Client: The target is a DUF1508 domain-containing protein from Sphingomonadales: MASNGPVKPFLIQKDDNGNFRLTVRTTRYNSIGYPIVSSKLQDEVFETQSAAKSFARKNFNAEAGEYATK

The starting nanobody, numbered sequentially along its chain, is: EVQLLESGGGLVQAGDSLRLSCAASGRTSRIAAVGWFRQAPGKEREFVAAIELLFGSTYYADSVKGRFTISRDNAKNTVYLQMNSLKPEDTAIYYCAAILLNEPFNLGIPGDYAYWGQGTQVTVSS

The two are predicted to dock like this:
């Protein structure tokens, strides 16, 4: 059985133009334990990964260890 | 850290409507969802309704579907529970509670909620 483990809440990925984008994700479990992941790409575009992390800290109180690249 | 404050409870008659408010203060940007639970004397705390704040999705216990509506005003950091067609069995202390963004959660499980209000009494007389 594949893991139903959680995704990290702050996904930072580089787009085709070389810029970084931030996606915020949540995982909830339904009554039978099936994980449901919701995600929302933020409108902002960042020149660096560090800028995306700063935005996440300011606007979502992101903590160390809560970031992912995939 | 988050503080939650319920208001709007009171004594009403069966068939009346009442709106509860859950005002959040503190570090509210990490709140992923807000839920309402209720507890009647001698009973366990039961799920009533929840809203996922980032996505707007709403969820209801079967006993309140069609009568209760959960909503939010993000500018005021406040979640509302509109309770219509109230019945004596709706009598309970109503608690709001918040789930934080950093862990997976089940909306119906009280233990998944990190912060709780102190509760507001709703009493529905026949």
């Amino acid at each position: 059985m594949a893991s139903n483990g959680p995704v990290k809440p702050f996904l930072i990925q580089k787009d085709d133009n070389g810029n970084f984008r931030l996606t915020v994700r949540t995982t909830r479990y339904n009554s039978i334990g099936y994980p449901i992941v919701s995600s929302k790409l933020q409108d902002e575009v960042f020149e660096t990964q560090s800028a995306a992390k700063s935005f996440a800290r300011k606007n979502f109180n992101a903590e160390a260890g809560e970031y992912a690249t995939k | 850290e988050v503080q939650l404050l319920e208001s709007g409870g009171g004594l009403v008659q069966a068939g009346d409507s009442l709106r509860l408010s859950c005002a959040a203060s503190g570090r509210t940007s990490r709140i992923a969802a807000v839920g309402w639970f209720r507890q009647a004397p001698g009973k366990e705390r039961e799920f009533v309704a929840a809203i996922e704040l980032l996505f707007g999705s709403t969820y209801y216990a079967d006993s309140v579907k069609g009568r209760f509506t959960i909503s939010r005003d993000n500018a005021k950091n406040t979640v509302y529970l509109q309770m219509n067609s109230l019945k004596p069995e709706d009598t309970a202390i109503y608690y709001c509670a918040a789930i934080l963004l950093n862990e997976p959660f089940n909306l119906g499980i009280p233990g998944d909620y990190a912060y709780w209000g102190q509760g507001t009494q709703v009493t529905v007389s026949s």

Consultant: All the structures and outcomes here are computed predictions, and none has been checked by experiment.

Client: What does R27Q do in the binder's CDR1?

Consultant: It scores below the starting design, which remains our reference. The binder cannot be placed reliably with either arginine or glutamine here, so contacts offer no explanation.

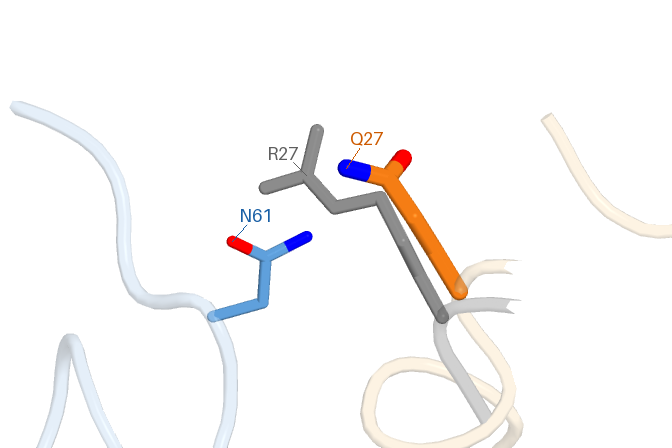
R27Q beside target Asn61, with the old side chain gray, the new one orange and target residues blue. Each close-up shows one of several predicted models, with close polar atoms joined by dashes; the text counts only contacts that most of the models share.

Client: And R30E, in the same loop?

Consultant: Predicted affinity decreases. The mutation reverses a positive charge, but neither version docks convincingly enough to identify its partners.

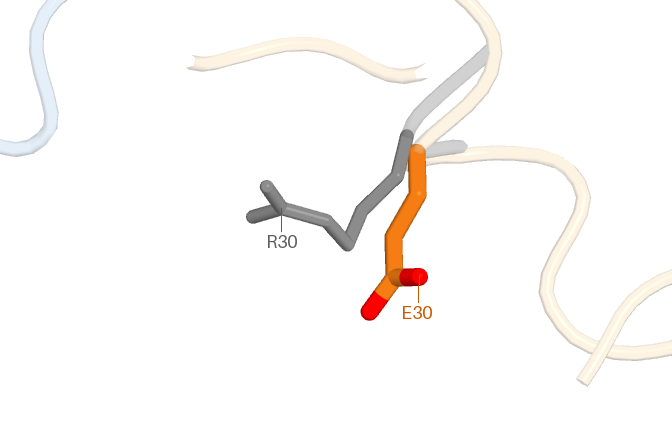
R30E, with the old binder laid onto the new pose and no target residue close enough to draw.

Client: What about L101V in CDR3?

Consultant: Predicted binding is reduced. Valine is still hydrophobic but has less reach; with the binding arrangement unresolved, I cannot say whether that is the cause.

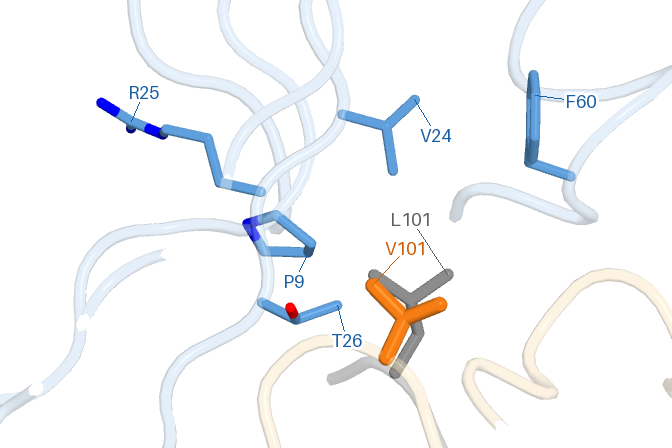
L101V with target Pro9, Val24, Arg25, Thr26 and Phe60.

Client: How does N102S fare next door?

Consultant: Predicted binding is essentially unchanged, and we keep Asn102. This candidate does have a definite placement, but its small serine only grazes target Glu66.

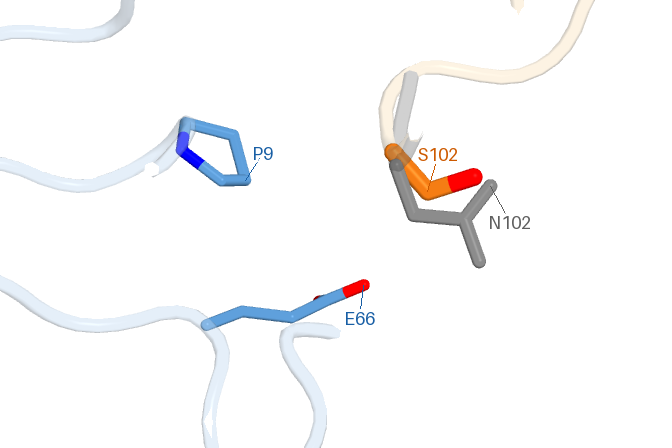
N102S with target Pro9 and Glu66.

Client: Suppose we combine S29I in CDR1 with N106D in CDR3?

Consultant: The pair scores below the reference. It adds hydrophobic bulk to one loop and negative charge to the other, with no dependable structure to separate their effects.

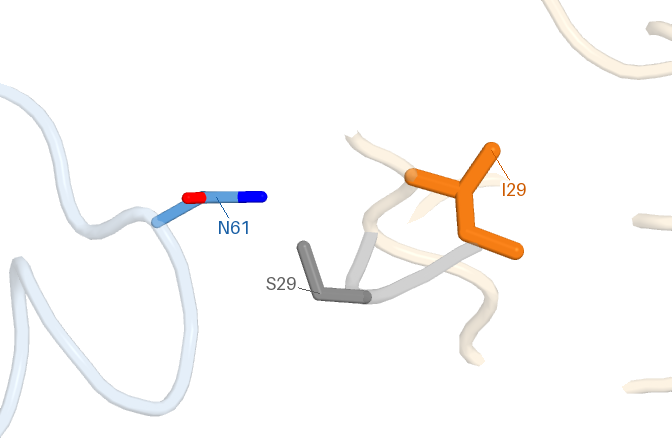
S29I near target Asn61, with the old binder laid onto the new pose.

Client: What happens with E52N in CDR2?

Consultant: It is predicted to weaken binding. A negative charge is removed, though what it faces is uncertain in both models.

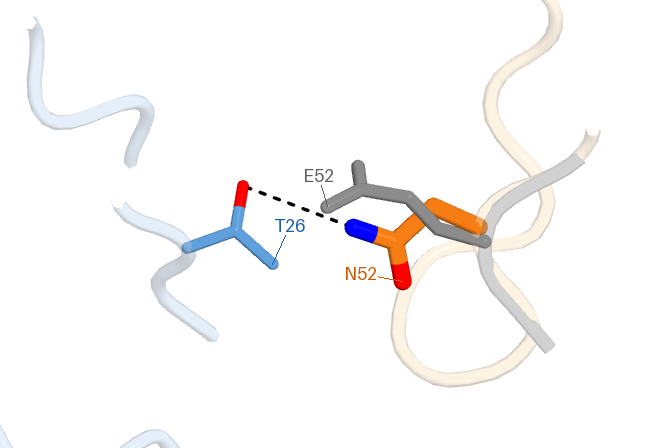
E52N near target Thr26, with the old binder superimposed on the new pose.

Client: And F105S in CDR3?

Consultant: Predicted affinity decreases. Losing an aromatic ring may cost packing surface, but neither complex is defined well enough to show that.

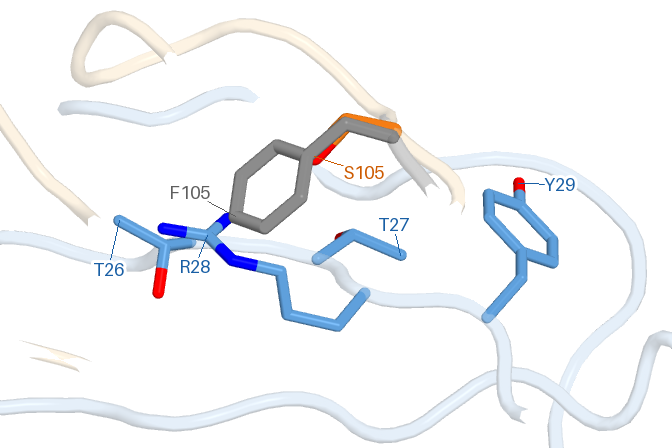
F105S with target Thr26, Thr27, Arg28 and Tyr29.

Client: What about L54I with F55Y in CDR2?

Consultant: This candidate scores below the reference, still the starting design. The mutations shift a branch and add a hydroxyl, and there are no trustworthy contacts to explain the loss.

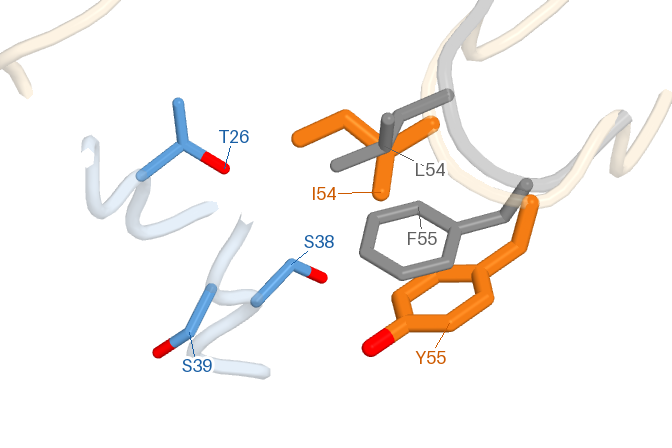
L54I and F55Y near target Thr26, Ser38 and Ser39, with the old binder laid onto the new pose.

Client: How about reversing a CDR3 charge with E103R?

Consultant: Predicted binding is improved, and this becomes the reference. The binder now has a credible placement, yet Arg103 only brushes target Thr27, so direct contact does not explain the gain. Removing an acidic side chain might ease repulsion from target Glu63 and Glu66, or alter the loop's shape.

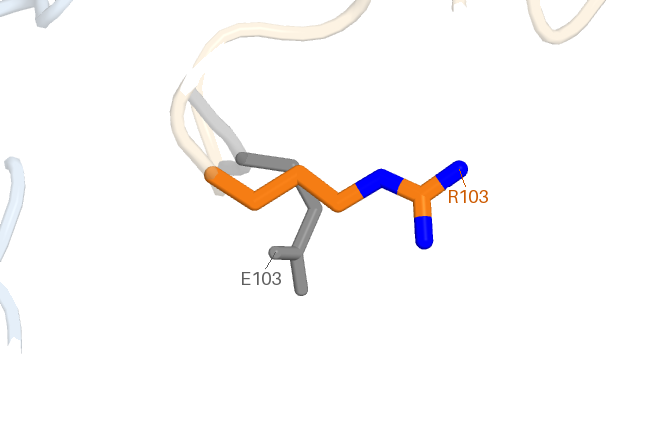
E103R, with no target residue close enough to draw.

Client: With Arg103 in place, what do N102Y and F105K do?

Consultant: The modelled interface deteriorates sharply. In the reference, binder Asn102 hardly reaches target Glu66, whereas Phe105 rests against target Thr26, Thr27 and Arg28, its backbone hydrogen-bonded to those of Thr27 and Tyr29. The candidate loses any reliable placement. A lysine beside target Arg28 plausibly trades packing for repulsion, although the bulky Tyr102 could also contribute.

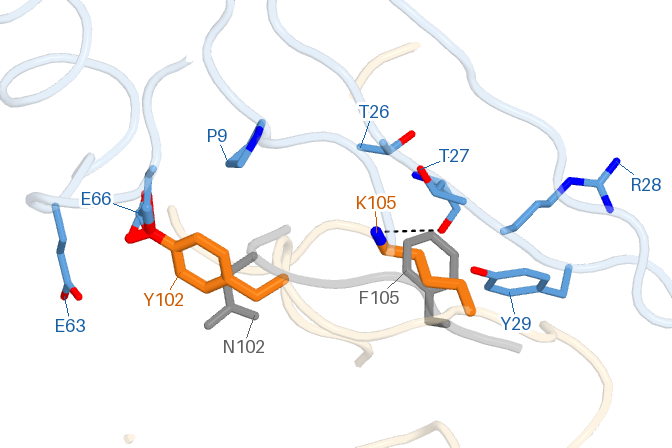
N102Y and F105K with target Pro9, Thr26, Thr27, Arg28, Tyr29, Glu63 and Glu66.

Client: And F55Y in CDR2 with P104G in CDR3?

Consultant: Predicted affinity decreases. Binder Tyr55 keeps phenylalanine's packing against target Ser38, Ser39 and Lys40 and adds a hydrogen bond to the Ser39 backbone, but loses Thr26. Binder Pro104 sits against target Thr27 and Tyr29, while glycine merely skims those and Pro6. Elsewhere, binder Leu54 gains target Ser38, and Leu107 gains target Arg28. Losing proline's packing and rigidity may outweigh these additions, but its effect is not isolated.

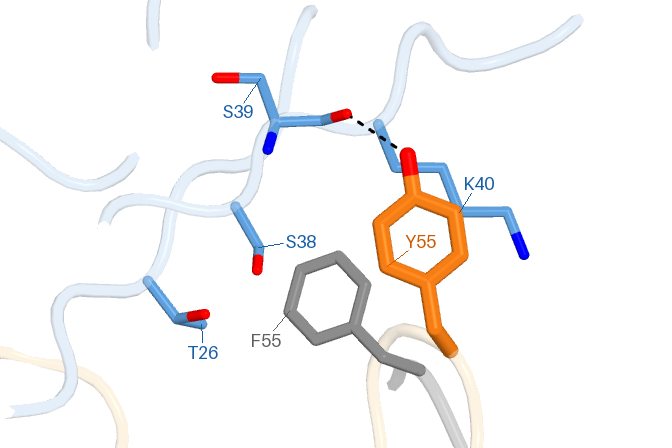
F55Y with target Thr26, Ser38, Ser39 and Lys40.

Client: What does L101I change?

Consultant: Predicted binding stays about the same, so Leu101 remains. Both isomers lie against target Pro9 and Phe10, a natural match for an aliphatic side chain. Isoleucine also reaches target Val24, and binder Leu107 settles against target Arg28, without evident benefit.

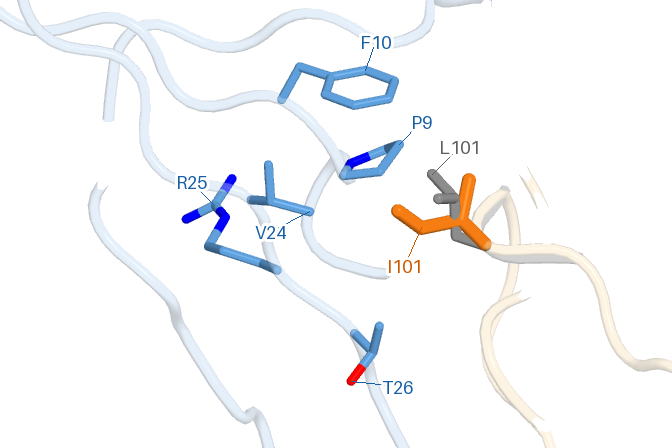
L101I with target Pro9, Phe10, Val24, Arg25 and Thr26.

Client: And L107R, further along CDR3?

Consultant: It scores far below the reference. Leucine makes only glancing contact with target Arg28, yet with arginine the binder no longer docks convincingly. Repulsion between the positive charges is one possible reason; another is that leucine supports the loop's shape.

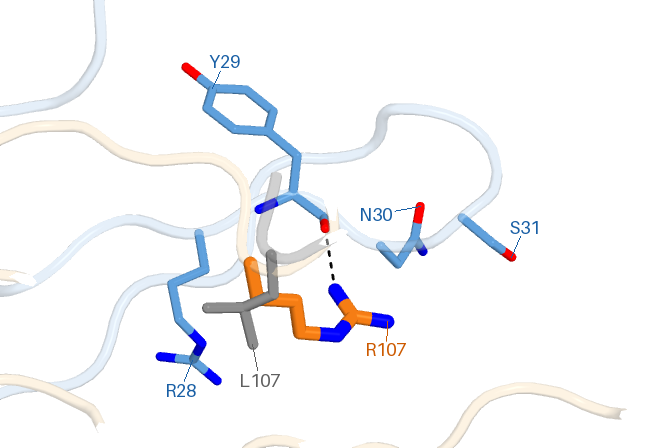
L107R with target Arg28, Tyr29, Asn30 and Ser31.

Client: What comes of F55L together with N106F?

Consultant: The modelled interface improves, and both mutations join Arg103 in the reference. Binder Asn106 scarcely meets target Tyr29 and Asn30, whereas Phe106 lies against Tyr29 and Gly33, where an aromatic neighbour and a residue without a side chain should suit a ring. In CDR2, the smaller Leu55 keeps target Ser38 and Lys40 but gives up Thr26 and Ser39. Binder Leu54 gains target Arg25, Ser38 and Ser39, while Phe105 loses target Thr26. Both loops repack, so neither mutation alone gets the credit.

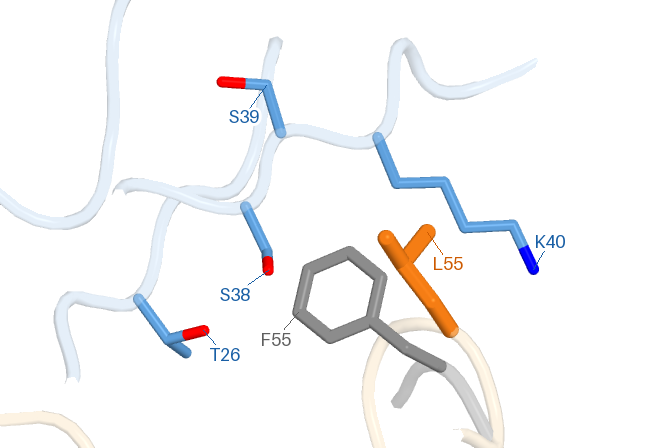
F55L with target Thr26, Ser38, Ser39 and Lys40.

Client: What about L55D and F106G at those same positions?

Consultant: Predicted binding is greatly reduced, and the placement becomes uncertain. Aspartate replaces the hydrophobic surface facing target Ser38 and Lys40, and glycine removes the ring facing target Tyr29 and Gly33. This suggests that nonpolar packing matters at one or both sites, despite the lysine's positive charge.

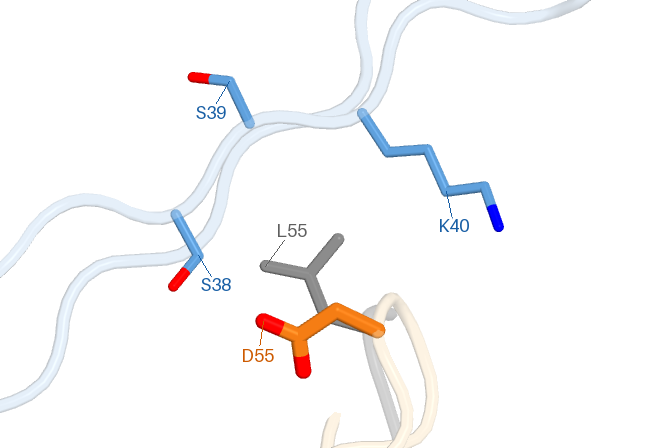
L55D with target Ser38, Ser39 and Lys40.

Client: Back in CDR1, what does S29G do?

Consultant: Predicted affinity increases substantially, and Gly29 is carried forward. Binder Ser29 leans on target Phe60 and hydrogen-bonds to Asn61; glycine gives up that packing and bonds to Asn61 through its backbone. Binder Arg27 now presses against target Asn61, and Arg30 gains a salt bridge to target Glu63. Glycine's small size and backbone freedom probably let these neighbouring arginines fit better.

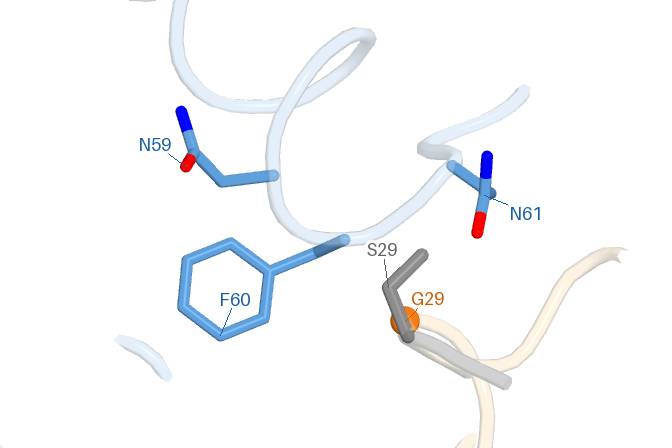
S29G with target Asn59, Phe60 and Asn61.

Client: How do R103N and P104F fare in CDR3?

Consultant: They score far below the new reference. Binder position 103 still only grazes target Thr27, while Phe104 keeps proline's contacts with target Thr27 and Tyr29 and adds Pro6. Binder Leu101 and Asn102 gain target Thr26 and Pro9, respectively. However, binder Phe105 loses its backbone hydrogen bond to target Thr27, and Arg30 its salt bridge to target Glu63. The extra packing seems a poor exchange for those polar links.

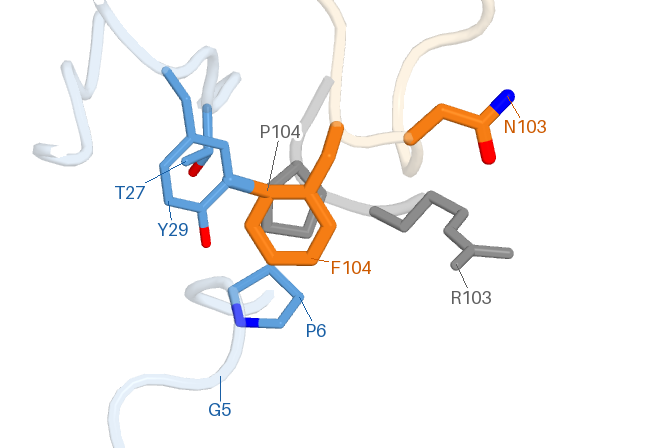
R103N and P104F with target Gly5, Pro6, Thr27 and Tyr29.

Client: And R30W with F106I?

Consultant: The pair is predicted to weaken binding considerably. Binder Arg30 lies along target Asn61 and Glu63, hydrogen-bonds to the Asn61 backbone and forms salt bridges with Glu63 and Glu66. Uncharged tryptophan retains only the Asn61 packing, and binder Gly29 loses its hydrogen bond too. Binder Ile106 keeps target Tyr29 but loses Gly33. New contacts from binder Leu101 to target Val24 and Leu107 to target Arg28 do not compensate. The broken polar network is a likely cause, though Ile106 may share the blame.

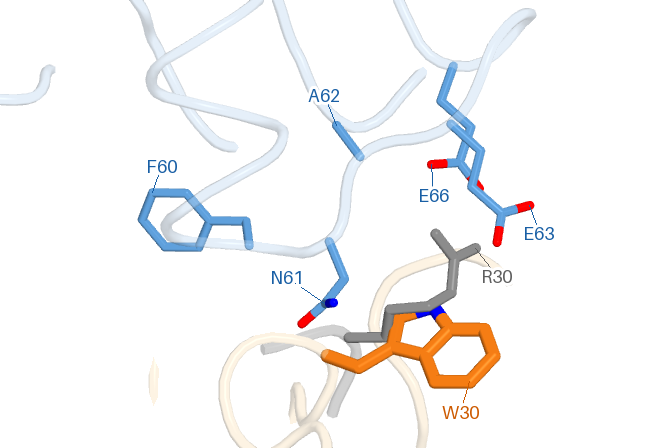
R30W with target Phe60, Asn61, Ala62, Glu63 and Glu66.

Client: Which design comes out best overall?

Consultant: The one carrying S29G, F55L, E103R and N106F, which scores far above the start and has a confidently predicted interface: EVQLLESGGGLVQAGDSLRLSCAASGRTGRIAAVGWFRQAPGKEREFVAAIELLLGSTYYADSVKGRFTISRDNAKNTVYLQMNSLKPEDTAIYYCAAILLNRPFFLGIPGDYAYWGQGTQVTVSS

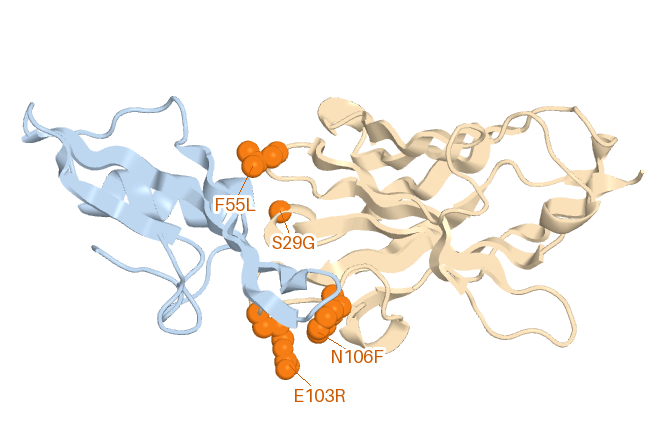
The whole final complex, with the target pale blue, the binder pale orange and side chains that differ from the start as orange spheres.

Client: So what does this target want from a binder?

Consultant: In CDR1, the predictions favor Gly29 flanked by Arg27 and Arg30. All hydrogen-bond to target Asn61; both arginines pair with target Glu63, and Arg30 also with Glu66.

In CDR2, the favored design sets aliphatic Leu54 and Leu55 against the target strand around Ser38 and Lys40. Target Arg28 takes a salt bridge from binder Glu52 and a hydrogen bond from binder Tyr59.

In CDR3, the predictions favor leucine or isoleucine at 101 against target Pro9 and Phe10, and arginine over glutamate at 103. Binder Pro104, Phe105 and Phe106 supply rigidity, backbone pairing and aromatic packing around target Thr27 to Tyr29.

They disfavor arginine at binder position 107, and combinations that strip away Arg30, Pro104 or Phe105, or pair Asp55 with Gly106. Extra packing is not expected to help when it costs the backbone hydrogen bonds and salt bridges.